# Mutating a minibinder against a response regulator receiver protein

The target is a response regulator receiver protein from Alphaproteobacteria.

Target sequence: MGRALRIAVVVEDDRAVRDLAAAILEETDLQVVEVESGEEALYHLKQHAEEVELVFTDVRLPCLFDGVDLARAISTRWPWIKVVVTSGAPGDRLNHLPTSATYLPKPWSALDVLIAAERAGQAL

Starting binder sequence: DEERIRSLVREFRRRARRKGSSRADRRMHMLFRIIRKLFRKLEKLKKEVSSSSGSGSSHKHPKRYQKDMEFLKRQIRIAIKEIKAMLRRESQ

In silico complex, binder last:
């Protein structure tokens, strides 16, 4: 049998920011899947959660299912998946994040993302 | 820009030989790889602009290419500053 893939899912609707986050996370030996909405992320997780190690998501996403909703769903259904949540608006629904999620305020740097991913990956 | 990166790579290599693997060393190594990747993306954009000029295609979006290049350049500068700060902390 092959080994399980180590996947990071990047959830971000801004293409430049999404491409940057993916480029950074690829250097942590994760394969990156890029999606643009919380609904798209949830769809991917329902099919592939066993291969996912990390979800890196913006709080504000298009459609109705935002990054806080996603983080809460993950903490309940797939608790082994580490979640990093980014936001540019302080206090925005952040009280509703599960305690297992790592918060990363915008603007973030490549180093900020690396540190956040390390903390999430090592919290187990 | 390339000369600054070459200088940082030499400094990092000297430091890595003197010290064993550490969390800071792993982060710096990843940052160098990220910087190299961002430079490759920037060079690809520059080539796309040159090809468009030569063939007369896609002149319709010059501000978009410039915006993408400026974004990449900024992220490269930020990453270089982070490496320099990490090197200064390690030397103290």
């Amino acid at each position: 049998m092959g080994r399980a893939l180590r996947i990071a899912v990047v959830v971000e609707d801004d293409r430049a920011v999404r491409d940057l986050a993916a480029a950074i996370l690829e250097e942590t030996d994760l394969q990156v899947v890029e999606v643009e909405s919380g609904e798209e992320a949830l769809y991917h997780l329902k099919q592939h959660a066993e291969e996912v190690e990390l979800v890196f998501t913006d709080v504000r996403l298009p459609c109705l299912f935002d990054g806080v909703d996603l983080a809460r769903a993950i903490s309940t259904r797939w608790p082994w998946i580490k979640v990093v949540v980014t936001s540019g608006a302080p206090g925005d629904r952040l009280n509703h994040l599960p305690t297992s999620a790592t918060y990363l305020p915008k603007p973030w740097s490549a180093l900020d993302v690396l540190i956040a991913a390390e903390r999430a990956g090592q919290a187990l | 820009d390339e000369e600054r990166i070459r200088s940082l790579v030499r400094e990092f290599r000297r430091r890595a030989r003197r010290k064993g693997s550490s969390r800071a060393d792993r982060r710096m190594h990843m940052l160098f790889r990220i910087i190299r990747k961002l430079f490759r993306k920037l060079e690809k954009l520059k080539k796309e602009v040159s090809s468009s000029s030569g063939s007369g295609s896609s002149h319709k979006h010059p501000k978009r290419y410039q915006k993408d290049m400026e974004f990449l350049k900024r992220q490269i500068r930020i990453a270089i500053k982070e490496i320099k700060a990490m090197l200064r902390r390690e030397s103290q």

All structures here are computed, and every effect on binding is a prediction rather than a measurement.

## Design 1: arginine 23 to lysine

Binder Arg23, in helix 2, only grazes target Glu118 and Gln122. The mutation is predicted to be tolerated, and the starting sequence remains the best design so far. Lysine keeps the charge and the same faint contacts, while binder Phe71 gains contact with target Val17.

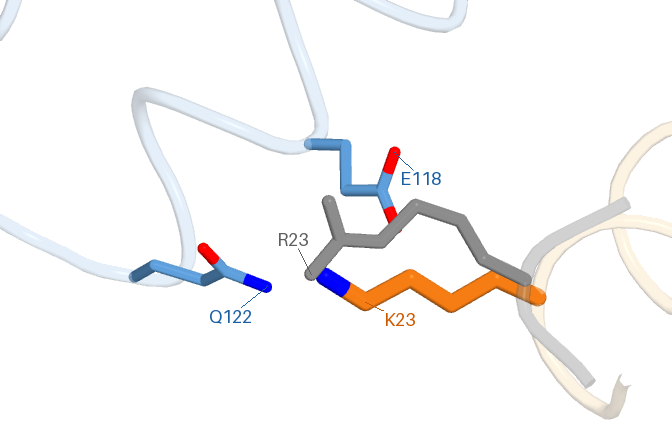
Arginine 23 to lysine near target Glu118 and Gln122, with the old side chain gray, the new one orange and target residues blue. In every panel, a dashed line is a polar contact in that particular model; the text counts only contacts that most of the models share.

## Design 2: leucine 31 to alanine

Binder Leu31, in helix 2, rests against target Ala110, Leu111 and Leu114. Alanine is predicted to weaken binding sharply and is dropped. It only brushes Leu114, probably leaving this hydrophobic patch underfilled.

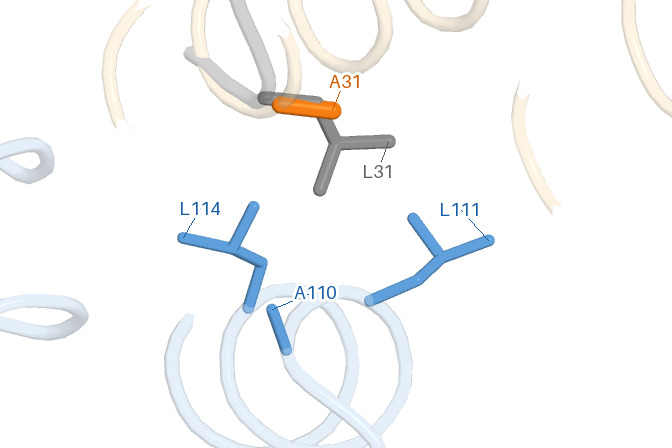
Leucine 31 to alanine beside target Ala110, Leu111 and Leu114.

## Design 3: leucine 38 to serine, glutamate 82 to valine

Binder Leu38 contacts target Leu20. In helix 3, binder Glu82 hydrogen-bonds to target Ser109 and the Leu111 backbone, close to the like-charged Asp112. The pair underperforms badly in silico and is discarded. No reliable binding pose emerges. Losing either the hydrophobic contact or the hydrogen bonds could be responsible.

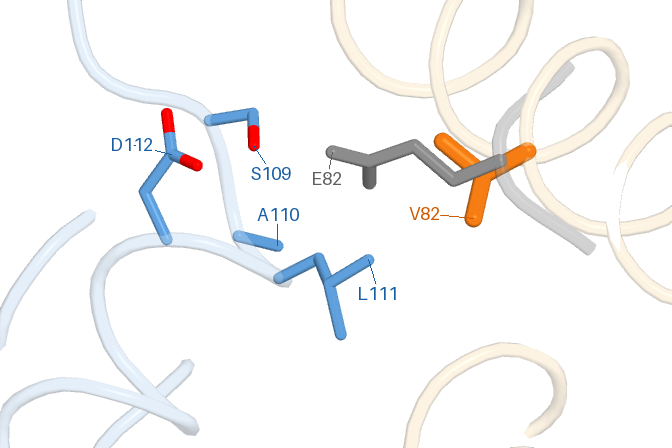
Glutamate 82 to valine, laid onto the earlier pose, near target Ser109, Leu111 and Asp112.

## Design 4: phenylalanine 71 to tyrosine

Binder Phe71, in helix 3, lies against target Ala16 and Leu20. Predicted binding is essentially unchanged, so phenylalanine stays. Tyrosine keeps those contacts and adds target Val17, suggesting room for a hydroxyl but little benefit from it.

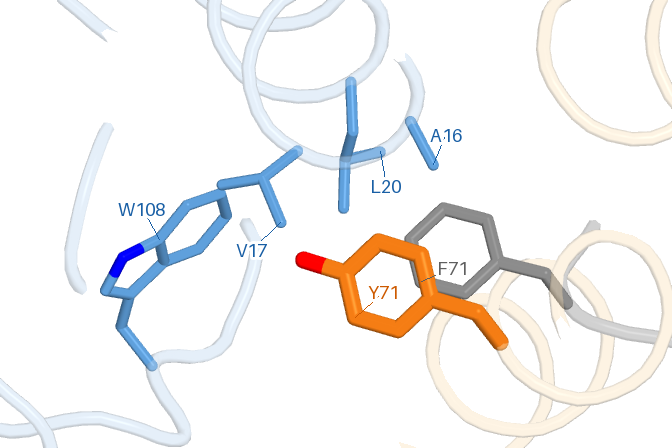
Phenylalanine 71 to tyrosine among target Ala16, Val17, Leu20 and Trp108.

## Design 5: leucine 31 to phenylalanine, glutamine 75 to lysine

Binder Leu31 covers the target patch around Leu111, and binder Gln75, in helix 3, touches target Leu20. Together the mutations are predicted to be severely damaging, and neither is kept. The binder cannot be placed with confidence. The ring may crowd the patch, or lysine may sit poorly beside Leu20; this design cannot separate the two.

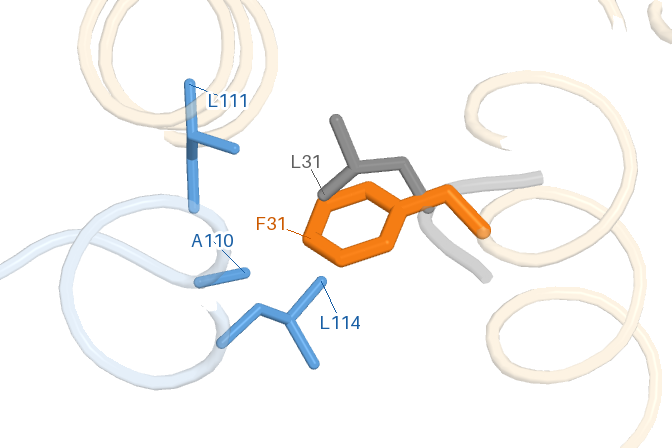
Leucine 31 to phenylalanine, laid onto the earlier pose, beside target Ala110, Leu111 and Leu114.

## Design 6: arginine 23 to proline

Binder Arg23 makes only glancing contact with target Glu118 and Gln122. Proline performs about as well in silico and is not adopted. It has no lasting target contact, and binder Arg27 loses target Ile115. Position 23 seems to contribute little.

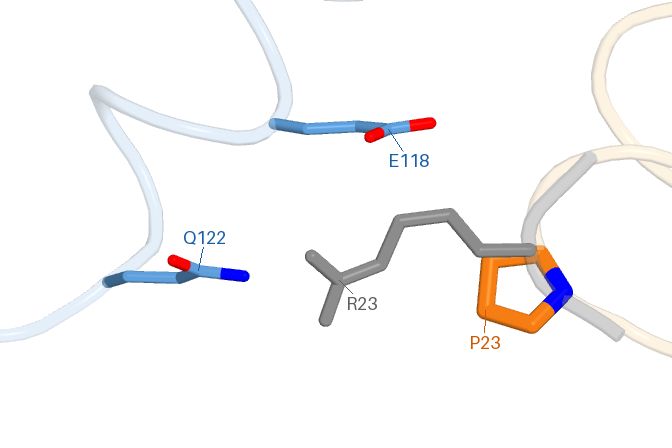
Arginine 23 to proline near target Glu118 and Gln122.

## Design 7: isoleucine 34 to asparagine

Binder Ile34, in helix 2, nestles among target Ile24, Glu27, Ala110 and Leu114. The mutation is predicted to weaken binding greatly and is rejected. Asparagine merely skims the site, and binder Leu38 loses target Leu20. Binder Arg33 also loses its hydrogen bond to the target Glu27 backbone. A polar amide probably fits this largely nonpolar site poorly.

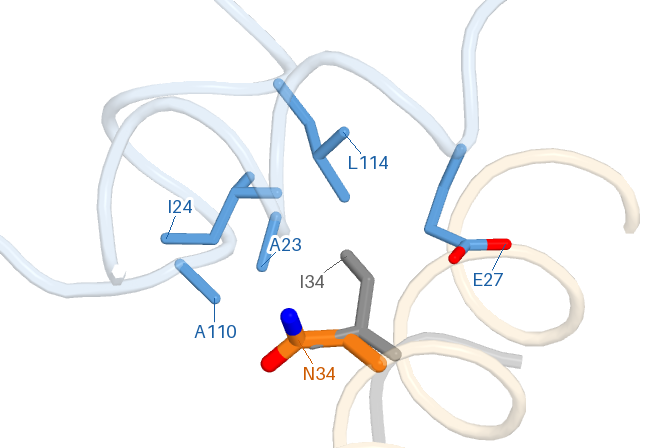
Isoleucine 34 to asparagine among target Ala23, Ile24, Glu27, Ala110 and Leu114.

## Design 8: arginine 27 to asparagine

Binder Arg27, in helix 2, lies along target Leu111 and Ile115 and forms a salt bridge with Glu118. Asparagine underperforms in silico, so arginine stays. Of those contacts, only Leu111 survives. Arginine likely suits the site because its long stem covers hydrophobic surface while its tip reaches an acid.

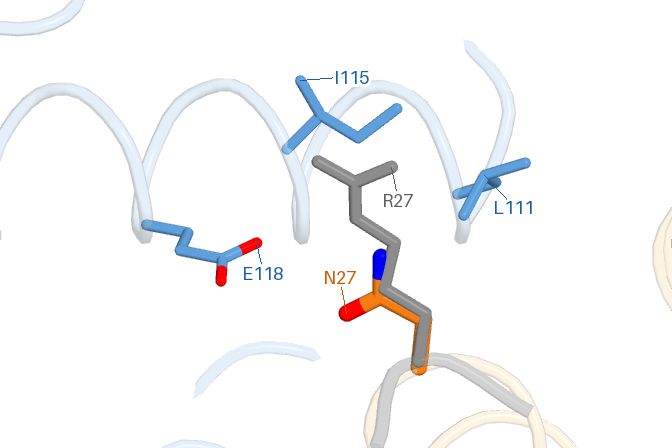
Arginine 27 to asparagine near target Leu111, Ile115 and Glu118.

## Design 9: leucine 31 to arginine, phenylalanine 71 to tyrosine

Binder Leu31 meets target Ala110, Leu111 and Leu114, while binder Phe71 meets target Ala16 and Leu20. The combination is predicted to be highly damaging and is set aside. The modelled pose is unreliable. Since tyrosine alone is tolerated, the likelier cause is arginine, which would bring a charge into a hydrophobic patch.

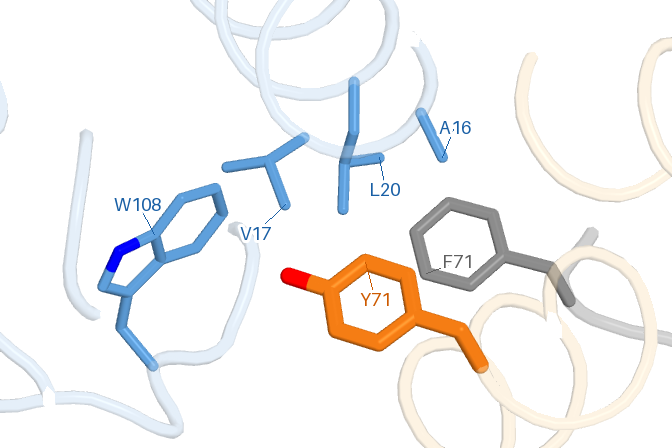
Phenylalanine 71 to tyrosine with target Ala16, Val17, Leu20 and Trp108.

## Design 10: isoleucine 34 to threonine, phenylalanine 71 to tryptophan

Binder Ile34 sits between target Ile24 and Leu114, and binder Phe71 covers target Ala16 and Leu20. This design falls far short of the best design so far in silico and is dropped. It yields no trustworthy pose. Threonine's polarity could hurt as asparagine's seems to, but tryptophan's bulk may also contribute.

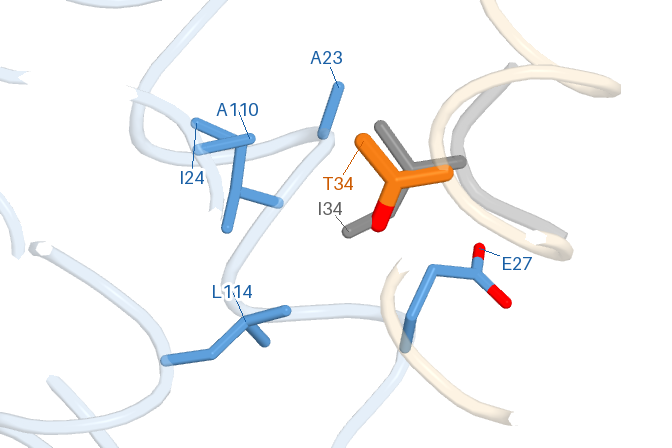
Isoleucine 34 to threonine near target Ile24, Glu27, Ala110 and Leu114.

## Design 11: lysine 37 to glycine

Binder Lys37, in helix 2, forms salt bridges with target Glu26 and Glu27 and hydrogen-bonds to the Ala23 backbone. Glycine is predicted to weaken binding and is not kept. These contacts vanish, as do binder Arg33's hydrogen bond and binder Leu38's contact with target Leu20. The lost charge pairing probably matters, and glycine may also loosen the helix.

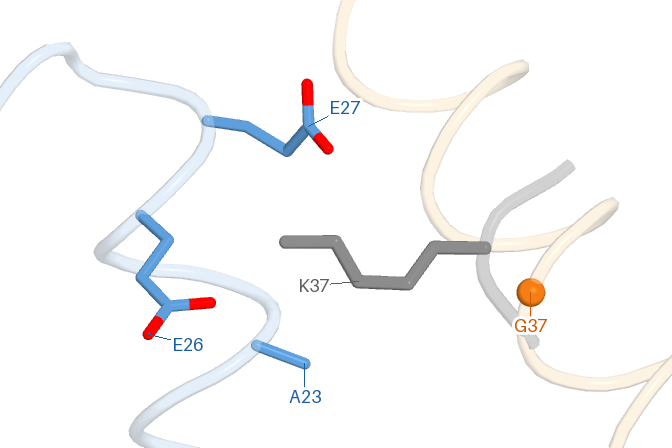
Lysine 37 to glycine beside target Ala23, Glu26 and Glu27.

## Design 12: methionine 86 to tryptophan

Binder Met86, in helix 3, scarcely reaches target Leu111. The mutation is predicted to be neutral, and methionine stays. Tryptophan finds no consistent target contact, so this position appears peripheral.

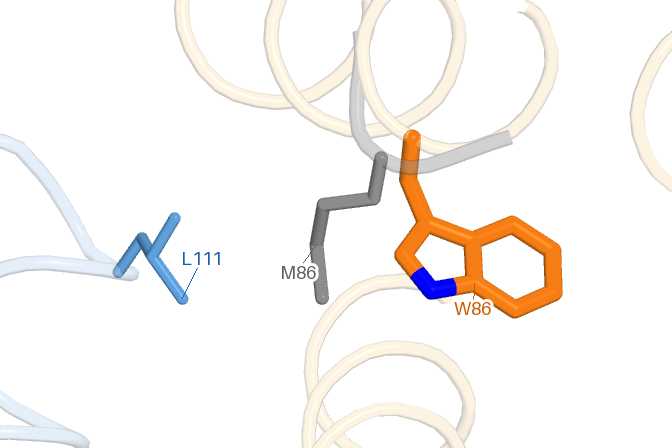
Methionine 86 to tryptophan near target Leu111.

## Design 13: methionine 30 to arginine, leucine 38 to isoleucine

In helix 2, binder Met30 contacts target Glu27, Thr28 and Leu114, and binder Leu38 contacts target Leu20. The pair is predicted to strengthen binding and becomes the best design so far.

Arg30 still touches Glu27 and Leu114, and adds salt bridges to target Asp29 and Glu118. It also hydrogen-bonds to the Glu27 backbone, which binder Arg33 no longer does. Ile38 keeps Leu20, binder Lys37 gains packing against target Glu27, and binder Lys67 pairs with target Asp14. A positive charge plausibly suits the acidic surroundings of position 30, but neither mutation is tested alone.

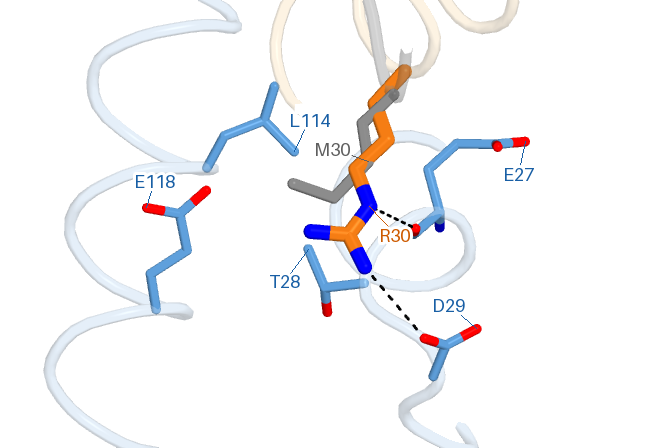
Methionine 30 to arginine among target Glu27, Asp29, Leu114 and Glu118.

## Design 14: isoleucine 34 to leucine, lysine 41 to glycine

Binder Ile34 spans target Ile24, Glu27, Ala110 and Leu114, and binder Lys41, further along helix 2, pairs with target Asp19. A large loss of binding is predicted, and both mutations are discarded. Leu34 contacts only target Ala23 and Ile24, Gly41 loses the salt bridge, and binder Ile38 and Lys67 lose their partners. Shape may matter at position 34 as well as hydrophobicity, although glycine could account for the loss.

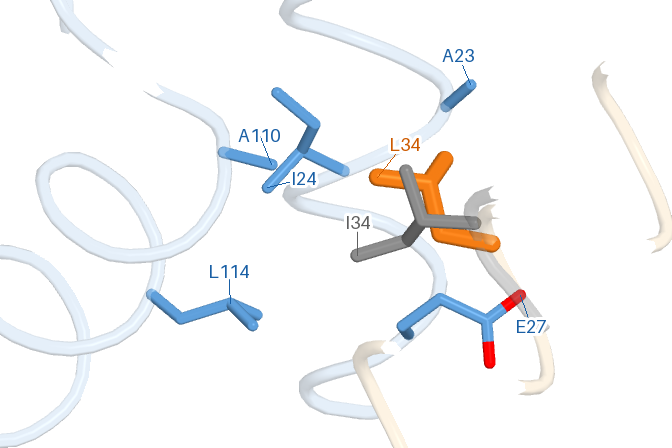
Isoleucine 34 to leucine among target Ala23, Ile24, Ala110 and Leu114.

## Design 15: glutamine 75 to glutamate

In the best design so far, binder Gln75 touches target Leu20 and hydrogen-bonds to the Trp108 backbone. Glutamate is predicted to be damaging and is rejected. It keeps Leu20 but loses the hydrogen bond, perhaps because a carboxylate cannot donate one as an amide can. A charge may also be unwelcome on this nonpolar surface.

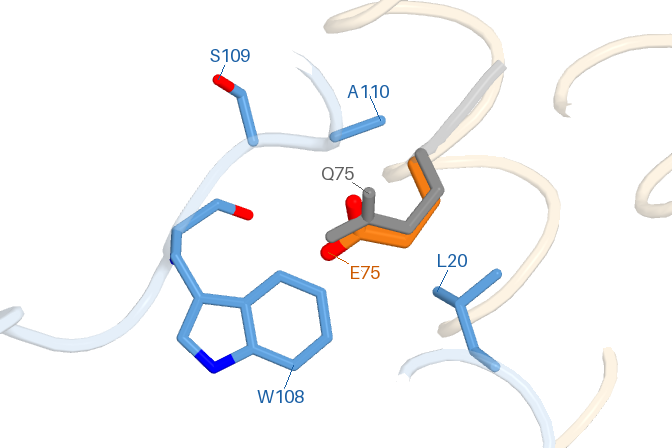
Glutamine 75 to glutamate near target Leu20 and Trp108.

## Design 16: arginine 30 to lysine

Binder Arg30 bridges target Asp29 and Glu118, hydrogen-bonds to the Glu27 backbone and touches Leu114. Lysine is predicted to be tolerated, with no clear gain, so arginine stays. Lys30 still lies against Glu27 and Leu114 but lacks the salt bridges and hydrogen bond. Those specific bonds therefore seem dispensable, and a long, positive side chain may be enough.

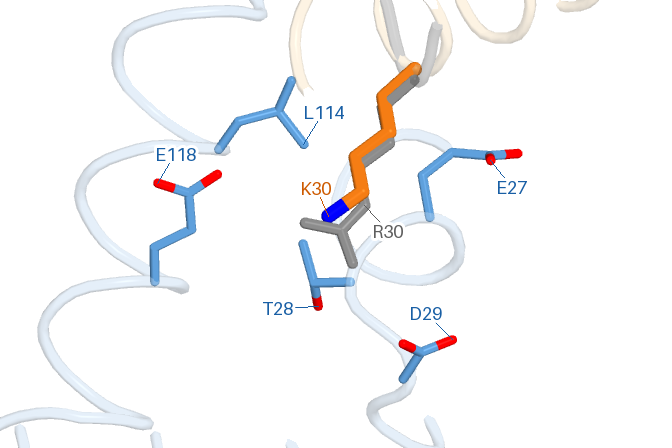
Arginine 30 to lysine among target Glu27, Asp29, Leu114 and Glu118.

## Design 17: arginine 18 to lysine

Binder Arg18, in helix 1, has no persistent contact with the target. The lysine variant outperforms the best design so far in silico and replaces it. Lys18 also stays clear of the target, so contacts do not explain the gain.

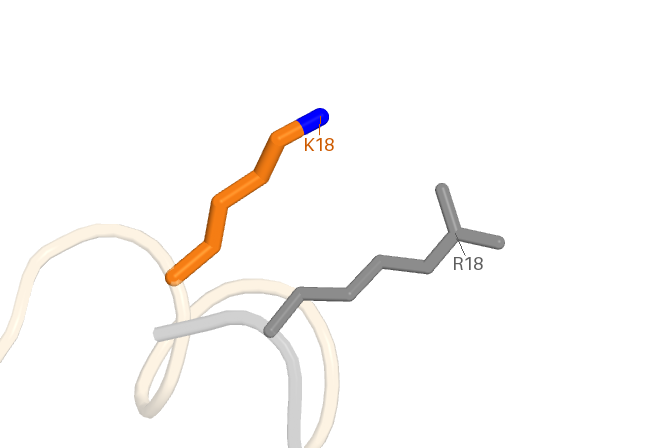
Arginine 18 to lysine, with no target residue close enough to be drawn.

## The final design

The best design overall carries arginine 18 to lysine, methionine 30 to arginine and leucine 38 to isoleucine. It far outperforms the starting design in silico, with a confidently modelled interface.

Final binder sequence: DEERIRSLVREFRRRARKKGSSRADRRMHRLFRIIRKIFRKLEKLKKEVSSSSGSGSSHKHPKRYQKDMEFLKRQIRIAIKEIKAMLRRESQ

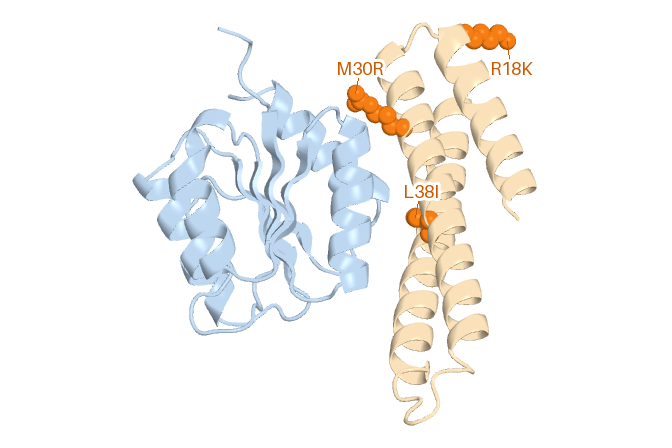
The final complex, with the target pale blue, the binder pale orange and the side chains that differ from the start as orange spheres.

## What this target wants from a binder

The predictions favor a hydrophobic core along binder helix 2. Leu31 and Ile34 face the target surface formed by Ile24, Ala110, Leu111 and Leu114, and every design that replaces either fares far worse. Target Leu20 is covered by an aliphatic residue at binder position 38 and an aromatic one at 71, where phenylalanine and tyrosine both serve.

Around this core, the predictions favor long, positive binder side chains facing target acids: Arg27 toward Glu118, Lys37 toward Glu26 and Glu27, and arginine or lysine at position 30. In helix 3, neutral Gln75 is preferred to glutamate. Binder Lys41 and Glu82 also make polar contacts, though neither is tested alone. Positions 23 and 86 appear permissive.

The changes to avoid are shrinking the core residues or making them polar or charged, shortening the basic residues at 27 and 37, and placing an acid at 75.